The starting design is a 71-residue helical minibinder directed against a bacterial nicotinamidase/pyrazinamidase. It lays its second, third and fourth helices across a site made largely of loops and flanked by helices. All structures and binding outcomes described here come from computation, and none has been measured.

Target sequence: MTTALILIDIQNDYFPGGALPVEGSEAATQEAARLLDRWRARHLPVIHVQHLSVRPGAPFLIPGTTGADIHVDVVPLPDEIVVTKNFPNSFRDTPLLERLRAVDADSLVIAGMMTHMCIDSTVRAAFDLGFRCVLAQDACATRNLRLDGADVPAAQVHTAFVAALNGLFAEARLTAAILADA

Starting design: MMTEAELRKLFKKANPNYTEEEAKRYFKLYDVIYKKQKARGLSESEISAVAEKVLTDLQKIEFYLNYFGLN

A model of the two together, with the target as the first chain:
């Protein structure tokens, strides 16, 4: 039984110059890269998840574009698993569960983008499938949301979604704390 | 490390009419990529594969030049 690192949707469109820049994507990706370096050094399982928007007229993460590429700061190695997905839940219609079982993973460390969307969906699905989840809270980022003329700043969106996941679905931890235990 | 000649072949694929001013920036981009990936423990062949993926595609070059502030 082992702990797999899951890096979700750390893709160029979420960075400055991309189609949907996410506040804090750079800082979060630096923390994700620290986790990645540690998992590689320890020969622990790493799975990269790449979102591809396949609906007609999609404005970002379009297959074949630079925006859909995994960012160079967390580039997959040739022998590392890359799972492509078309829905926020990384398990939906993907081999992610099969891949995790093949490496005998019963617990996950989860990082990436966006906190309110693919991170939220995937953590909840992983919990329902019986995984113990640690959410690397400072290795996740999200954007402002708007509802009925009310803007919710990205920092508040992030805090609310991490708080909602923390406890039952995952243990939210800072990357430094995760690295101290690993 | 890839040689200058090898890198210029990649630049030519990305931008057939690149100028020497553009080449200077593309070399700086390679150096940034190399140093980052080397620090992460990638082998020389793995680093070359990453560099090849980026430096043969002008859109990727322009994205990372802007991102790393090399314009």
């Amino acid at each position: 039984m082992t702990t797999a690192l899951i890096l979700i949707d750390i893709q160029n469109d979420y960075f400055p110059g991309g189609a949907l820049p996410v506040e804090g994507s750079e800082a979060a990706t630096q923390e994700a890269a620290r986790l990645l370096d540690r998992w590689r050094a320890r020969h622990l399982p790493v799975i990269h998840v790449q979102h591809l928007s396949v609906r007609p007229g999609a404005p970002f993460l379009i297959p074949g574009t630079t925006g859909a590429d995994i960012h160079v700061d967390v580039v997959p190695l040739p022998d590392e698993i890359v799972v492509t997905k078309n829905f926020p839940n990384s398990f939906r219609d993907t081999p992610l569960l099969e891949r995790l079982r093949a490496v005998d993973a019963d617990s996950l460390v989860i990082a990436g983008m966006m906190t309110h969307m693919c991170i939220d969906s995937t953590v909840r699905a992983a919990f329902d499938l019986g995984f113990r989840c640690v959410l690397a809270q400072d290795a996740c980022a999200t954007r402002n949301l708007r509802l009925d003329g009310a803007d919710v700043p990205a920092a508040q969106v992030h805090t609310a979604f991490v708080a909602a996941l923390n406890g039952l679905f995952a243990e939210a931890r800072l990357t430094a704390a995760i690295l101290a235990d690993a | 490390m890839m040689t200058e000649a090898e890198l210029r072949k990649l630049f030519k694929k990305a931008n057939p009419n690149y100028t020497e001013e553009e080449a200077k920036r593309y070399f700086k981009l390679y150096d940034v990529i190399y140093k980052k990936q080397k620090a992460r423990g990638l082998s020389e062949s793995e680093i070359s594969a990453v560099a090849e993926k980026v430096l043969t595609d002008l859109q990727k070059i322009e994205f990372y030049l802007n991102y790393f502030g090399l314009n």

On binder helix 2, Lys36 forms a salt bridge with target Asp73, while Gln37 and Arg40 hydrogen bond to the backbone of target Val72 and Asp73, respectively. On helix 3, Glu46 and Val50 rest against target Leu77 and Val75. Helix 4 supplies Lys60, which pairs with target Asp69, and the aromatic group of Phe63, Tyr64 and Tyr67. Each mutant is compared with the parent sequence, meaning the best design up to that point. All replacements are in the binder, and target residues are identified as such.

Replacing Leu58 with Lys is expected to reduce affinity sharply. This helix 4 leucine has no stable contact with the target, yet the mutant cannot be placed reliably on it. The contacts offer no explanation, although a charge here might disturb the binder's own hydrophobic packing.

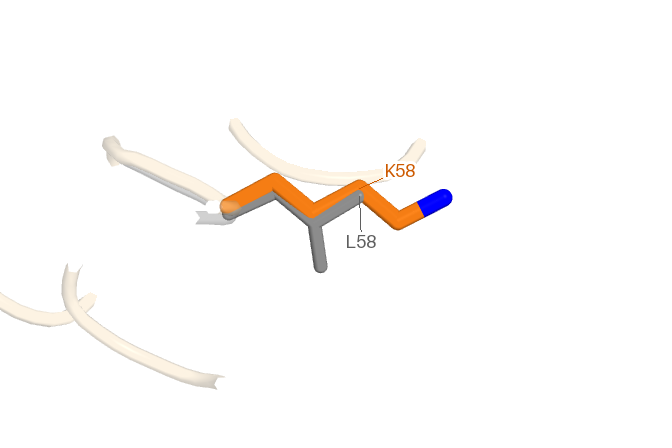
Leu58 to Lys, overlaid on the parent pose, with the old side chain in gray and the new one in orange; target residues, blue in these close-ups, are too distant to appear. Throughout, dashed lines are the polar contacts of just the one model drawn; the discussion ignores those that don't recur across predictions.

Phe63 to Ile is predicted to be strongly deleterious. The phenyl ring lies against target Asn12, Gly17 and Thr66, and with isoleucine no dependable binding mode emerges. Hydrophobicity alone therefore seems insufficient: a flat ring can settle close to the exposed backbone of a glycine, which a short, branched side chain may fail to reach.

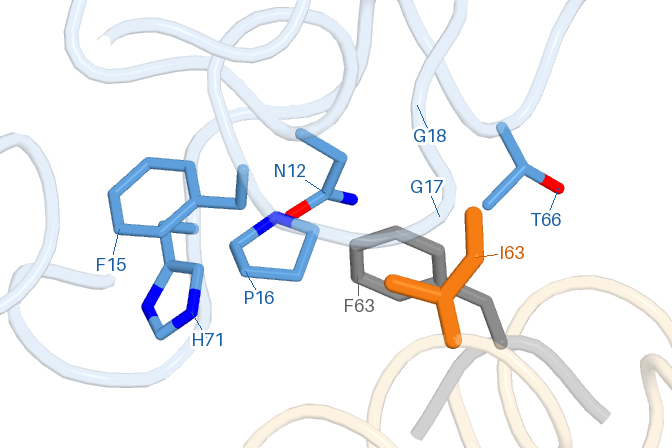
Phe63 to Ile, with target residues including Asn12, Gly17 and Thr66.

With Tyr64 changed to Gln, predicted binding is greatly reduced. The tyrosine hydrogen bonds to target Asn12 and the Val72 backbone, and its ring meets target His71 and Val72. Glutamine only grazes target Asn12 and Val72. The binder also shifts, so that Arg40 loses its packing against target Asp73 and Tyr67 leaves target Pro16. This suggests that Tyr64 helps to hold the whole interface in register.

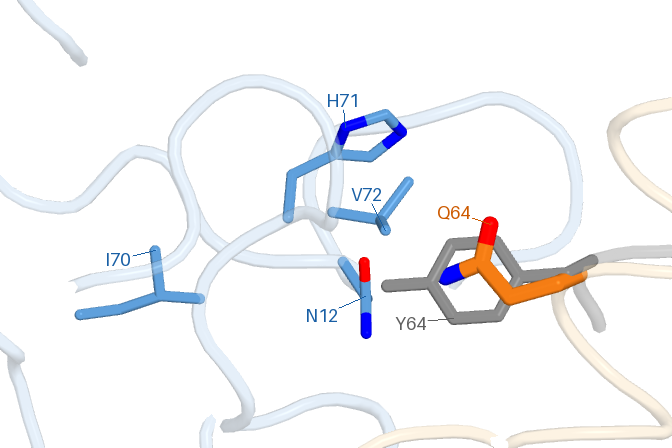
Tyr64 to Gln, with target Asn12, Ile70, His71 and Val72.

Phe63 to Gln is expected to cause a large loss of affinity. The ring's contacts with target Asn12, Gly17 and Thr66 give way to an uncertain pose. Since neither an aliphatic nor a flexible polar side chain substitutes for it, the shape of the ring is probably what matters.

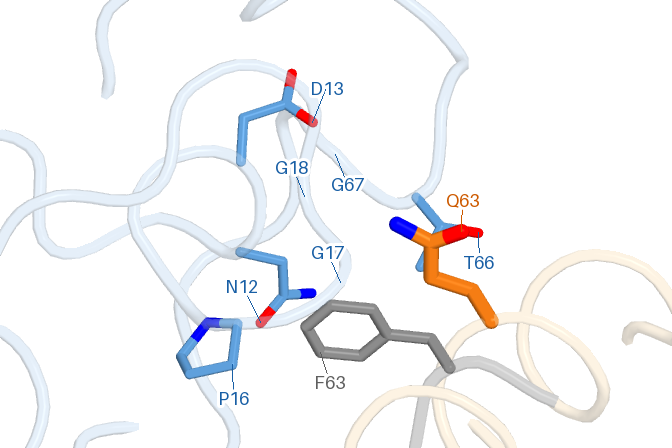
Phe63 to Gln, with target residues including Asn12, Pro16, Gly17 and Thr66.

The combination of Glu22 to Asp, Ser48 to Asp, Lys53 to Gln and Gln59 to Glu is predicted to be beneficial. Positions 22 and 48 make no lasting target contact before or after. Gln53 on helix 3 comes within light contact of target Val75 and Pro76, and Glu59 on helix 4 sits more firmly against target Thr66 than the glutamine does. Either may help, but the gain cannot be assigned to one replacement. This mutant becomes the parent sequence.

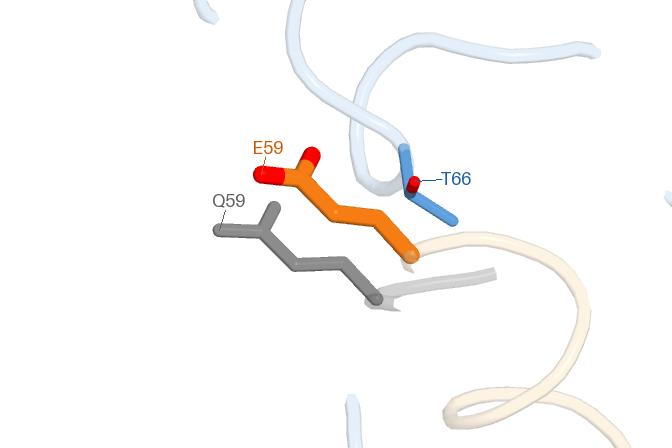
Gln59 to Glu, with target Thr66.

When Glu59 is replaced with Tyr, predicted binding falls steeply. The glutamate rests against target Thr66, whereas the tyrosine mutant has no well-defined position on the target. A bulky ring may be hard to accommodate beside this loop.

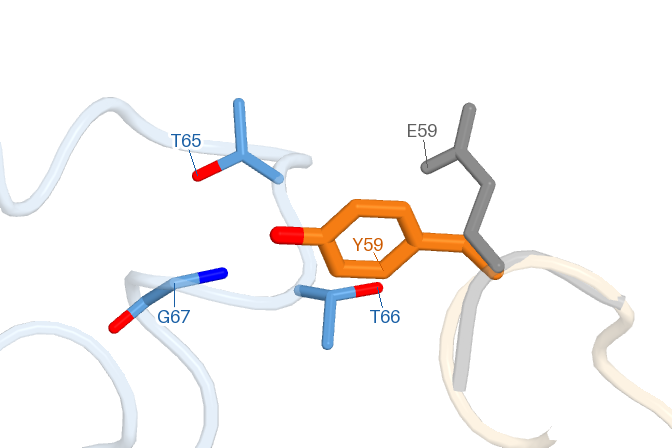
Glu59 to Tyr, overlaid on the parent pose, with target Thr65, Thr66 and Gly67.

Arg25 to Leu is expected to enhance affinity. Neither side chain engages the target from this helix 2 position, but Gln53 now hydrogen bonds to the backbone of target Pro76. The effect appears indirect, perhaps arising from a small adjustment between the binder's helices. Leu25 is carried into the parent sequence.

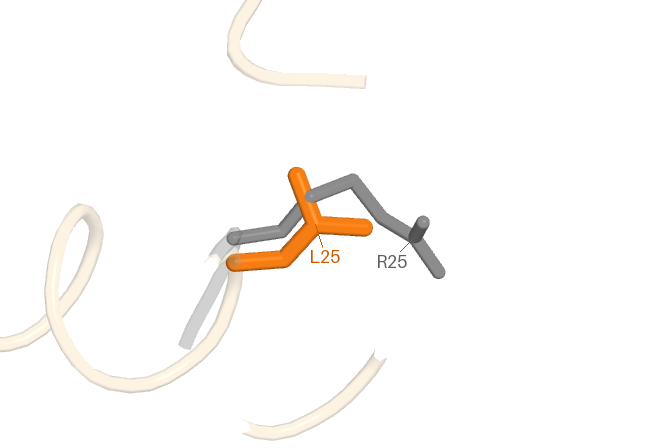
Arg25 to Leu, with no target residue near enough to be drawn.

Gln37 to Glu is predicted to be highly deleterious. The glutamine hydrogen bonds to the backbone of target Val72, and the similarly sized glutamate leaves the complex without a reliable arrangement. A plausible cause is the negative charge, introduced beside a nonpolar valine and close to target Asp73.

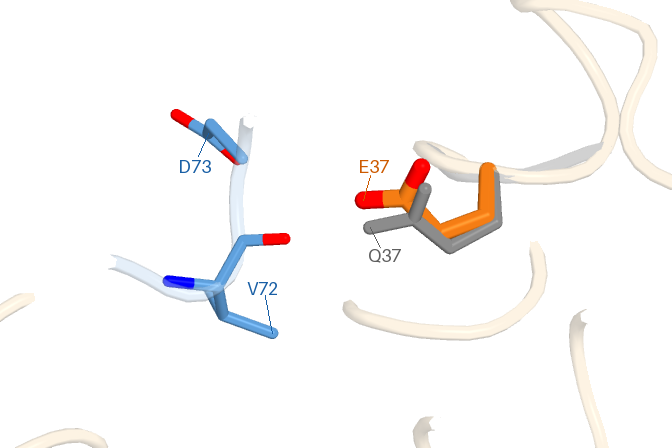
Gln37 to Glu, overlaid on the parent pose, with target Val72 and Asp73.

For Tyr67 to Asn, predicted binding is reduced. The tyrosine covers target Phe15, Pro16, Glu26 and His71 and hydrogen bonds to target Glu26. Asparagine instead hydrogen bonds to target His71 and the Pro16 backbone, and binder Phe68 moves against target His71. On helix 3, Ala49 loses contact with target Pro78 and Gln53 loses its bond to target Pro76. The new polar contacts apparently do not make up for the broad surface of the ring.

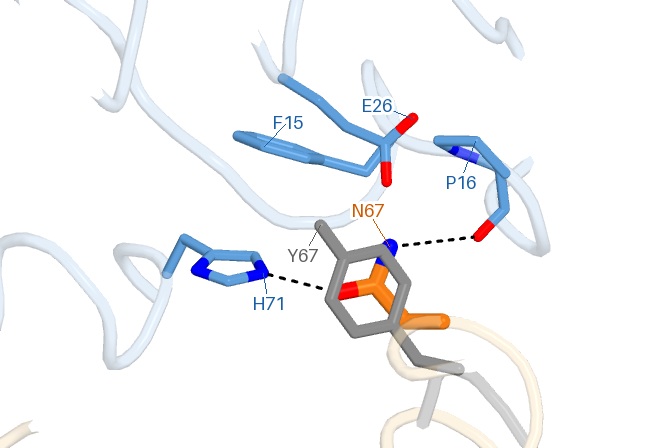
Tyr67 to Asn, with target Phe15, Pro16, Glu26 and His71.

A mutant combining Leu42 to Phe, Phe63 to Tyr, Tyr64 to Arg and Phe68 to His is expected to have much lower affinity. In the parent sequence, Leu42, in a loop, only brushes target Arg40, and Phe68 only brushes target Val72, whereas Phe63 and Tyr64 are central to the interface. No trustworthy pose remains. Loss of Tyr64 is a reasonable suspect given the earlier glutamine result, but the individual effects cannot be separated.

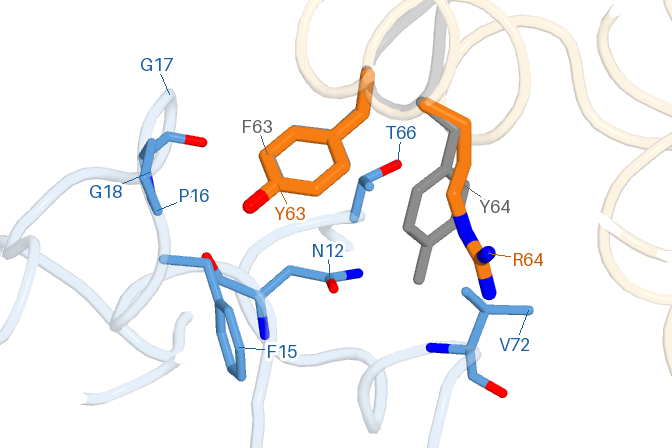
Tyr64 to Arg and Phe63 to Tyr, overlaid on the parent pose, with target residues including Asn12, Gly17, Thr66 and Val72.

With Gln37 replaced by Phe, predicted binding is greatly improved. The hydrogen bond to the backbone of target Val72 is exchanged for packing of the ring against that residue, while Glu59 loosens its contact with target Thr66. The hydrogen bond is thus dispensable. Taken with the glutamate result, this suggests that the surface around target Val72 favors nonpolar cover and tolerates a negative charge poorly. Phe37 joins the parent sequence.

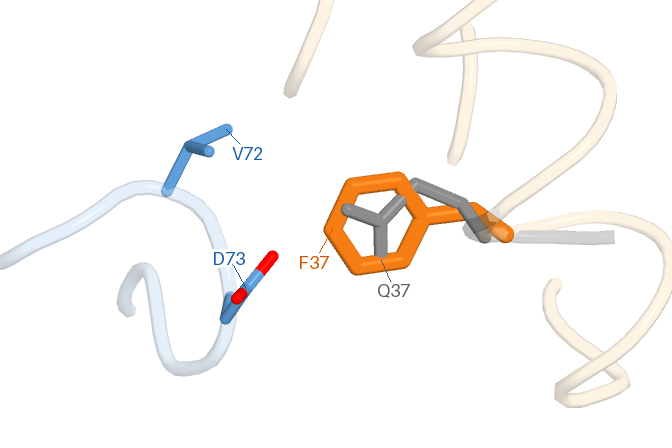
Gln37 to Phe, with target Val72 and Asp73.

Together, Glu46 to Asp, Ala49 to Met, Tyr67 to Gln and Phe68 to Leu are predicted to be deleterious. Asp46 keeps the contact with target Leu77, and Met49 reaches target Leu77 as well as Pro78. Gln67 hydrogen bonds to target Glu26 and His71 but gives up the ring's packing, and Leu68 loses the slight contact with target Val72. Elsewhere, Val54, Glu59 and Tyr64 gain packing against target Val72, Thr66 and Asn12, respectively, while Gln53 loses its backbone bond. Removal of the Tyr67 ring may outweigh these gains, though this mutant does not isolate it.

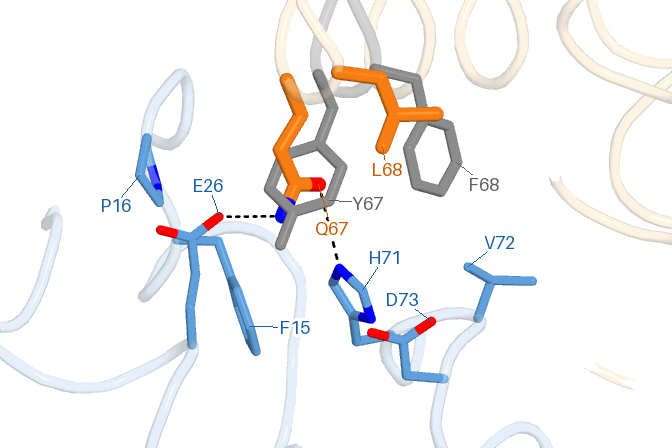
Tyr67 to Gln and Phe68 to Leu, with target residues including Phe15, Pro16, Glu26, His71 and Val72.

Changing binder Arg40 to Phe is expected to reduce affinity severely. In the parent sequence, this arginine forms a salt bridge with target Asp37 and hydrogen bonds to the backbone of target Asp73, despite the like charge of the target's own Arg40 nearby. Phenylalanine can provide neither interaction, which probably explains why the mutant finds no convincing pose.

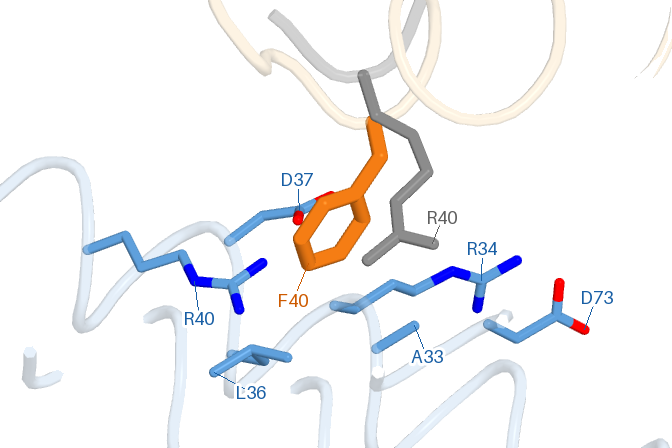
Binder Arg40 to Phe, overlaid on the parent pose, with target residues including Asp37, Arg40 and Asp73.

Predicted binding is much reduced when Lys36 to Arg, Arg40 to Gly, Lys60 to Val and Tyr67 to Glu are combined. The binder's placement becomes uncertain. Arg36 retains a positive charge, but Gly40 and Val60 cannot form the salt bridges to target Asp37 and Asp69, and Glu67 would put an acid near target Glu26. Any of these could contribute.

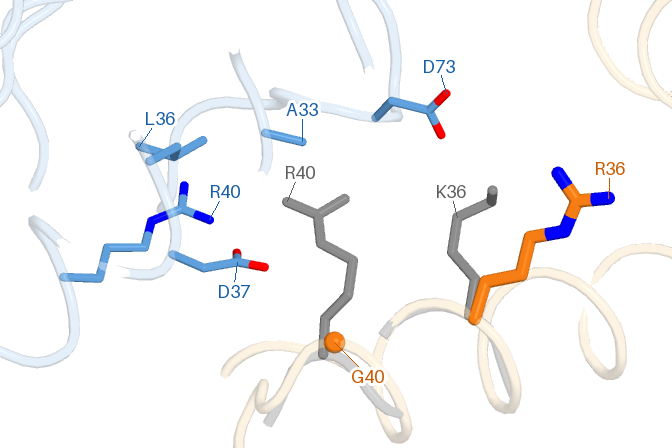
Binder Arg40 to Gly and Lys36 to Arg, overlaid on the parent pose, with target residues including Asp37, Arg40 and Asp73.

The set of Lys36 to Arg, Gln53 to Met, Glu59 to Val and Tyr67 to Glu is predicted to be strongly deleterious. The model cannot settle on a complex, even with Arg40 and Lys60 intact. Methionine cannot reproduce the Gln53 side-chain bond to target Pro76, while Glu59 has only marginal contacts with target Gly64 to Thr66 to lose. Repulsion between Glu67 and target Glu26 is again plausible, but Arg36 also appears in both mutants and cannot be excluded.

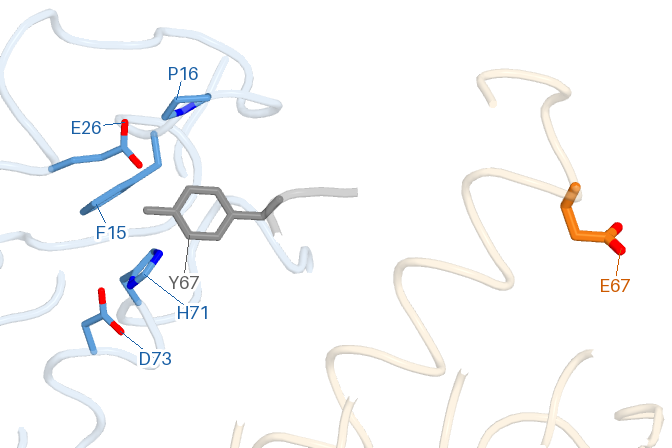
Tyr67 to Glu, overlaid on the parent pose, with target residues including Phe15, Pro16, Glu26 and His71.

Tyr67 to His is expected to reduce affinity. Histidine lies against target His71 and hydrogen bonds to it, but lacks the tyrosine's contacts with target Phe15, Pro16 and Glu26. A smaller ring seems unable to span this patch.

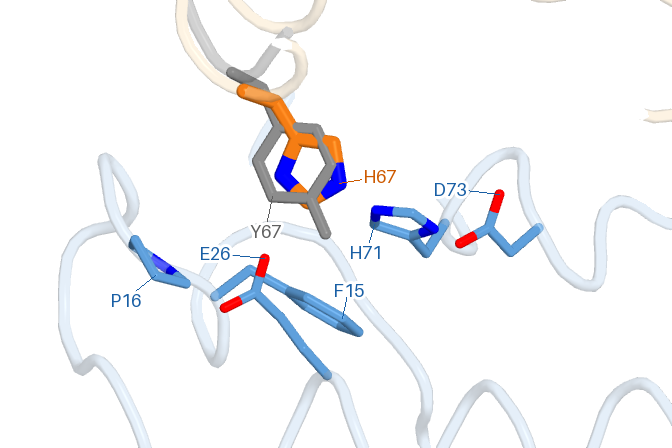
Tyr67 to His, with target residues including Phe15, Pro16, Glu26 and His71.

For binder Arg40 to Gln, predicted binding is markedly reduced. Glutamine can donate hydrogen bonds, but it is shorter and neutral, and the mutant docks without confidence. Arginine's charge and reach are probably both useful in linking target Asp37 to the Asp73 backbone.

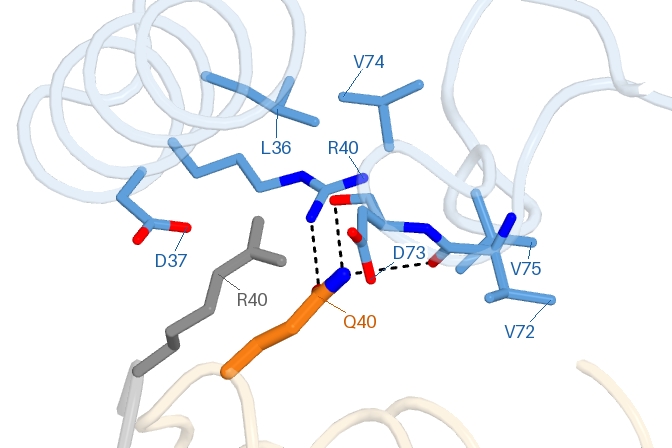
Binder Arg40 to Gln, with target residues including Asp37, Arg40 and Asp73.

Lys60 to Asn is predicted to be very deleterious. The lysine lies along target Asp69 and forms a salt bridge with it, whereas the asparagine mutant has no reliable binding mode. This points to a need for a long, positively charged side chain here.

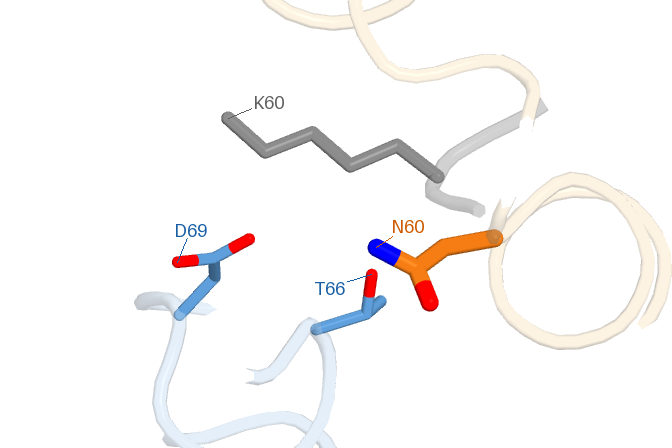
Lys60 to Asn, overlaid on the parent pose, with target Thr66 and Asp69.

The best design overall is the parent sequence established by Gln37 to Phe, which also carries Asp22, Leu25, Asp48, Gln53 and Glu59. Its interface is modelled with confidence, and its predicted binding is far better than that of the starting design.

Final design: MMTEAELRKLFKKANPNYTEEDAKLYFKLYDVIYKKFKARGLSESEIDAVAEQVLTDLEKIEFYLNYFGLN

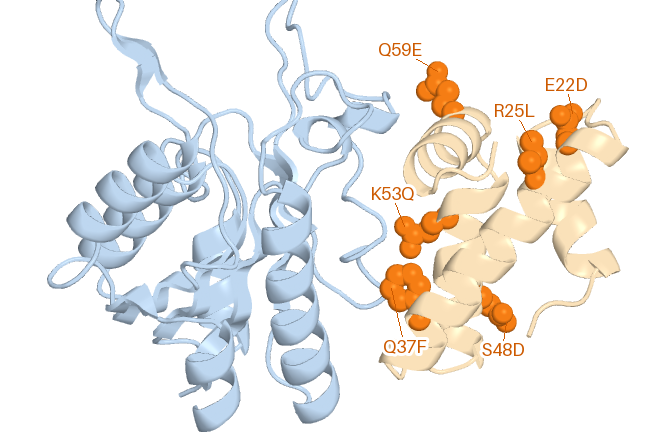
The final complex, with the target in pale blue, the binder in pale orange and the side chains that differ from the start as orange spheres.

For this target, the predictions favor aromatic packing supported by positive charges facing its aspartates. The aromatic positions are binder Phe37 against target Val72, Phe63 against target Asn12, Gly17 and Thr66, Tyr64 linking target Asn12 to His71 and Val72, and Tyr67 spanning target Phe15, Pro16, Glu26 and His71. Binder Arg40 and Lys60 are favored opposite target Asp37 and Asp69. Lys36 pairs with target Asp73, although it is never varied alone. On helix 3, Glu46, Ala49, Val50 and Gln53 follow the target loop from Val75 to Pro78, with less evidence about which side chains are best. The predictions disfavor smaller side chains at binder positions 63, 64 and 67, even ones that add hydrogen bonds, as well as neutral residues at 40 and 60, an acid at 37, a bulky ring at 59, and lysine in place of Leu58 despite its lack of target contact.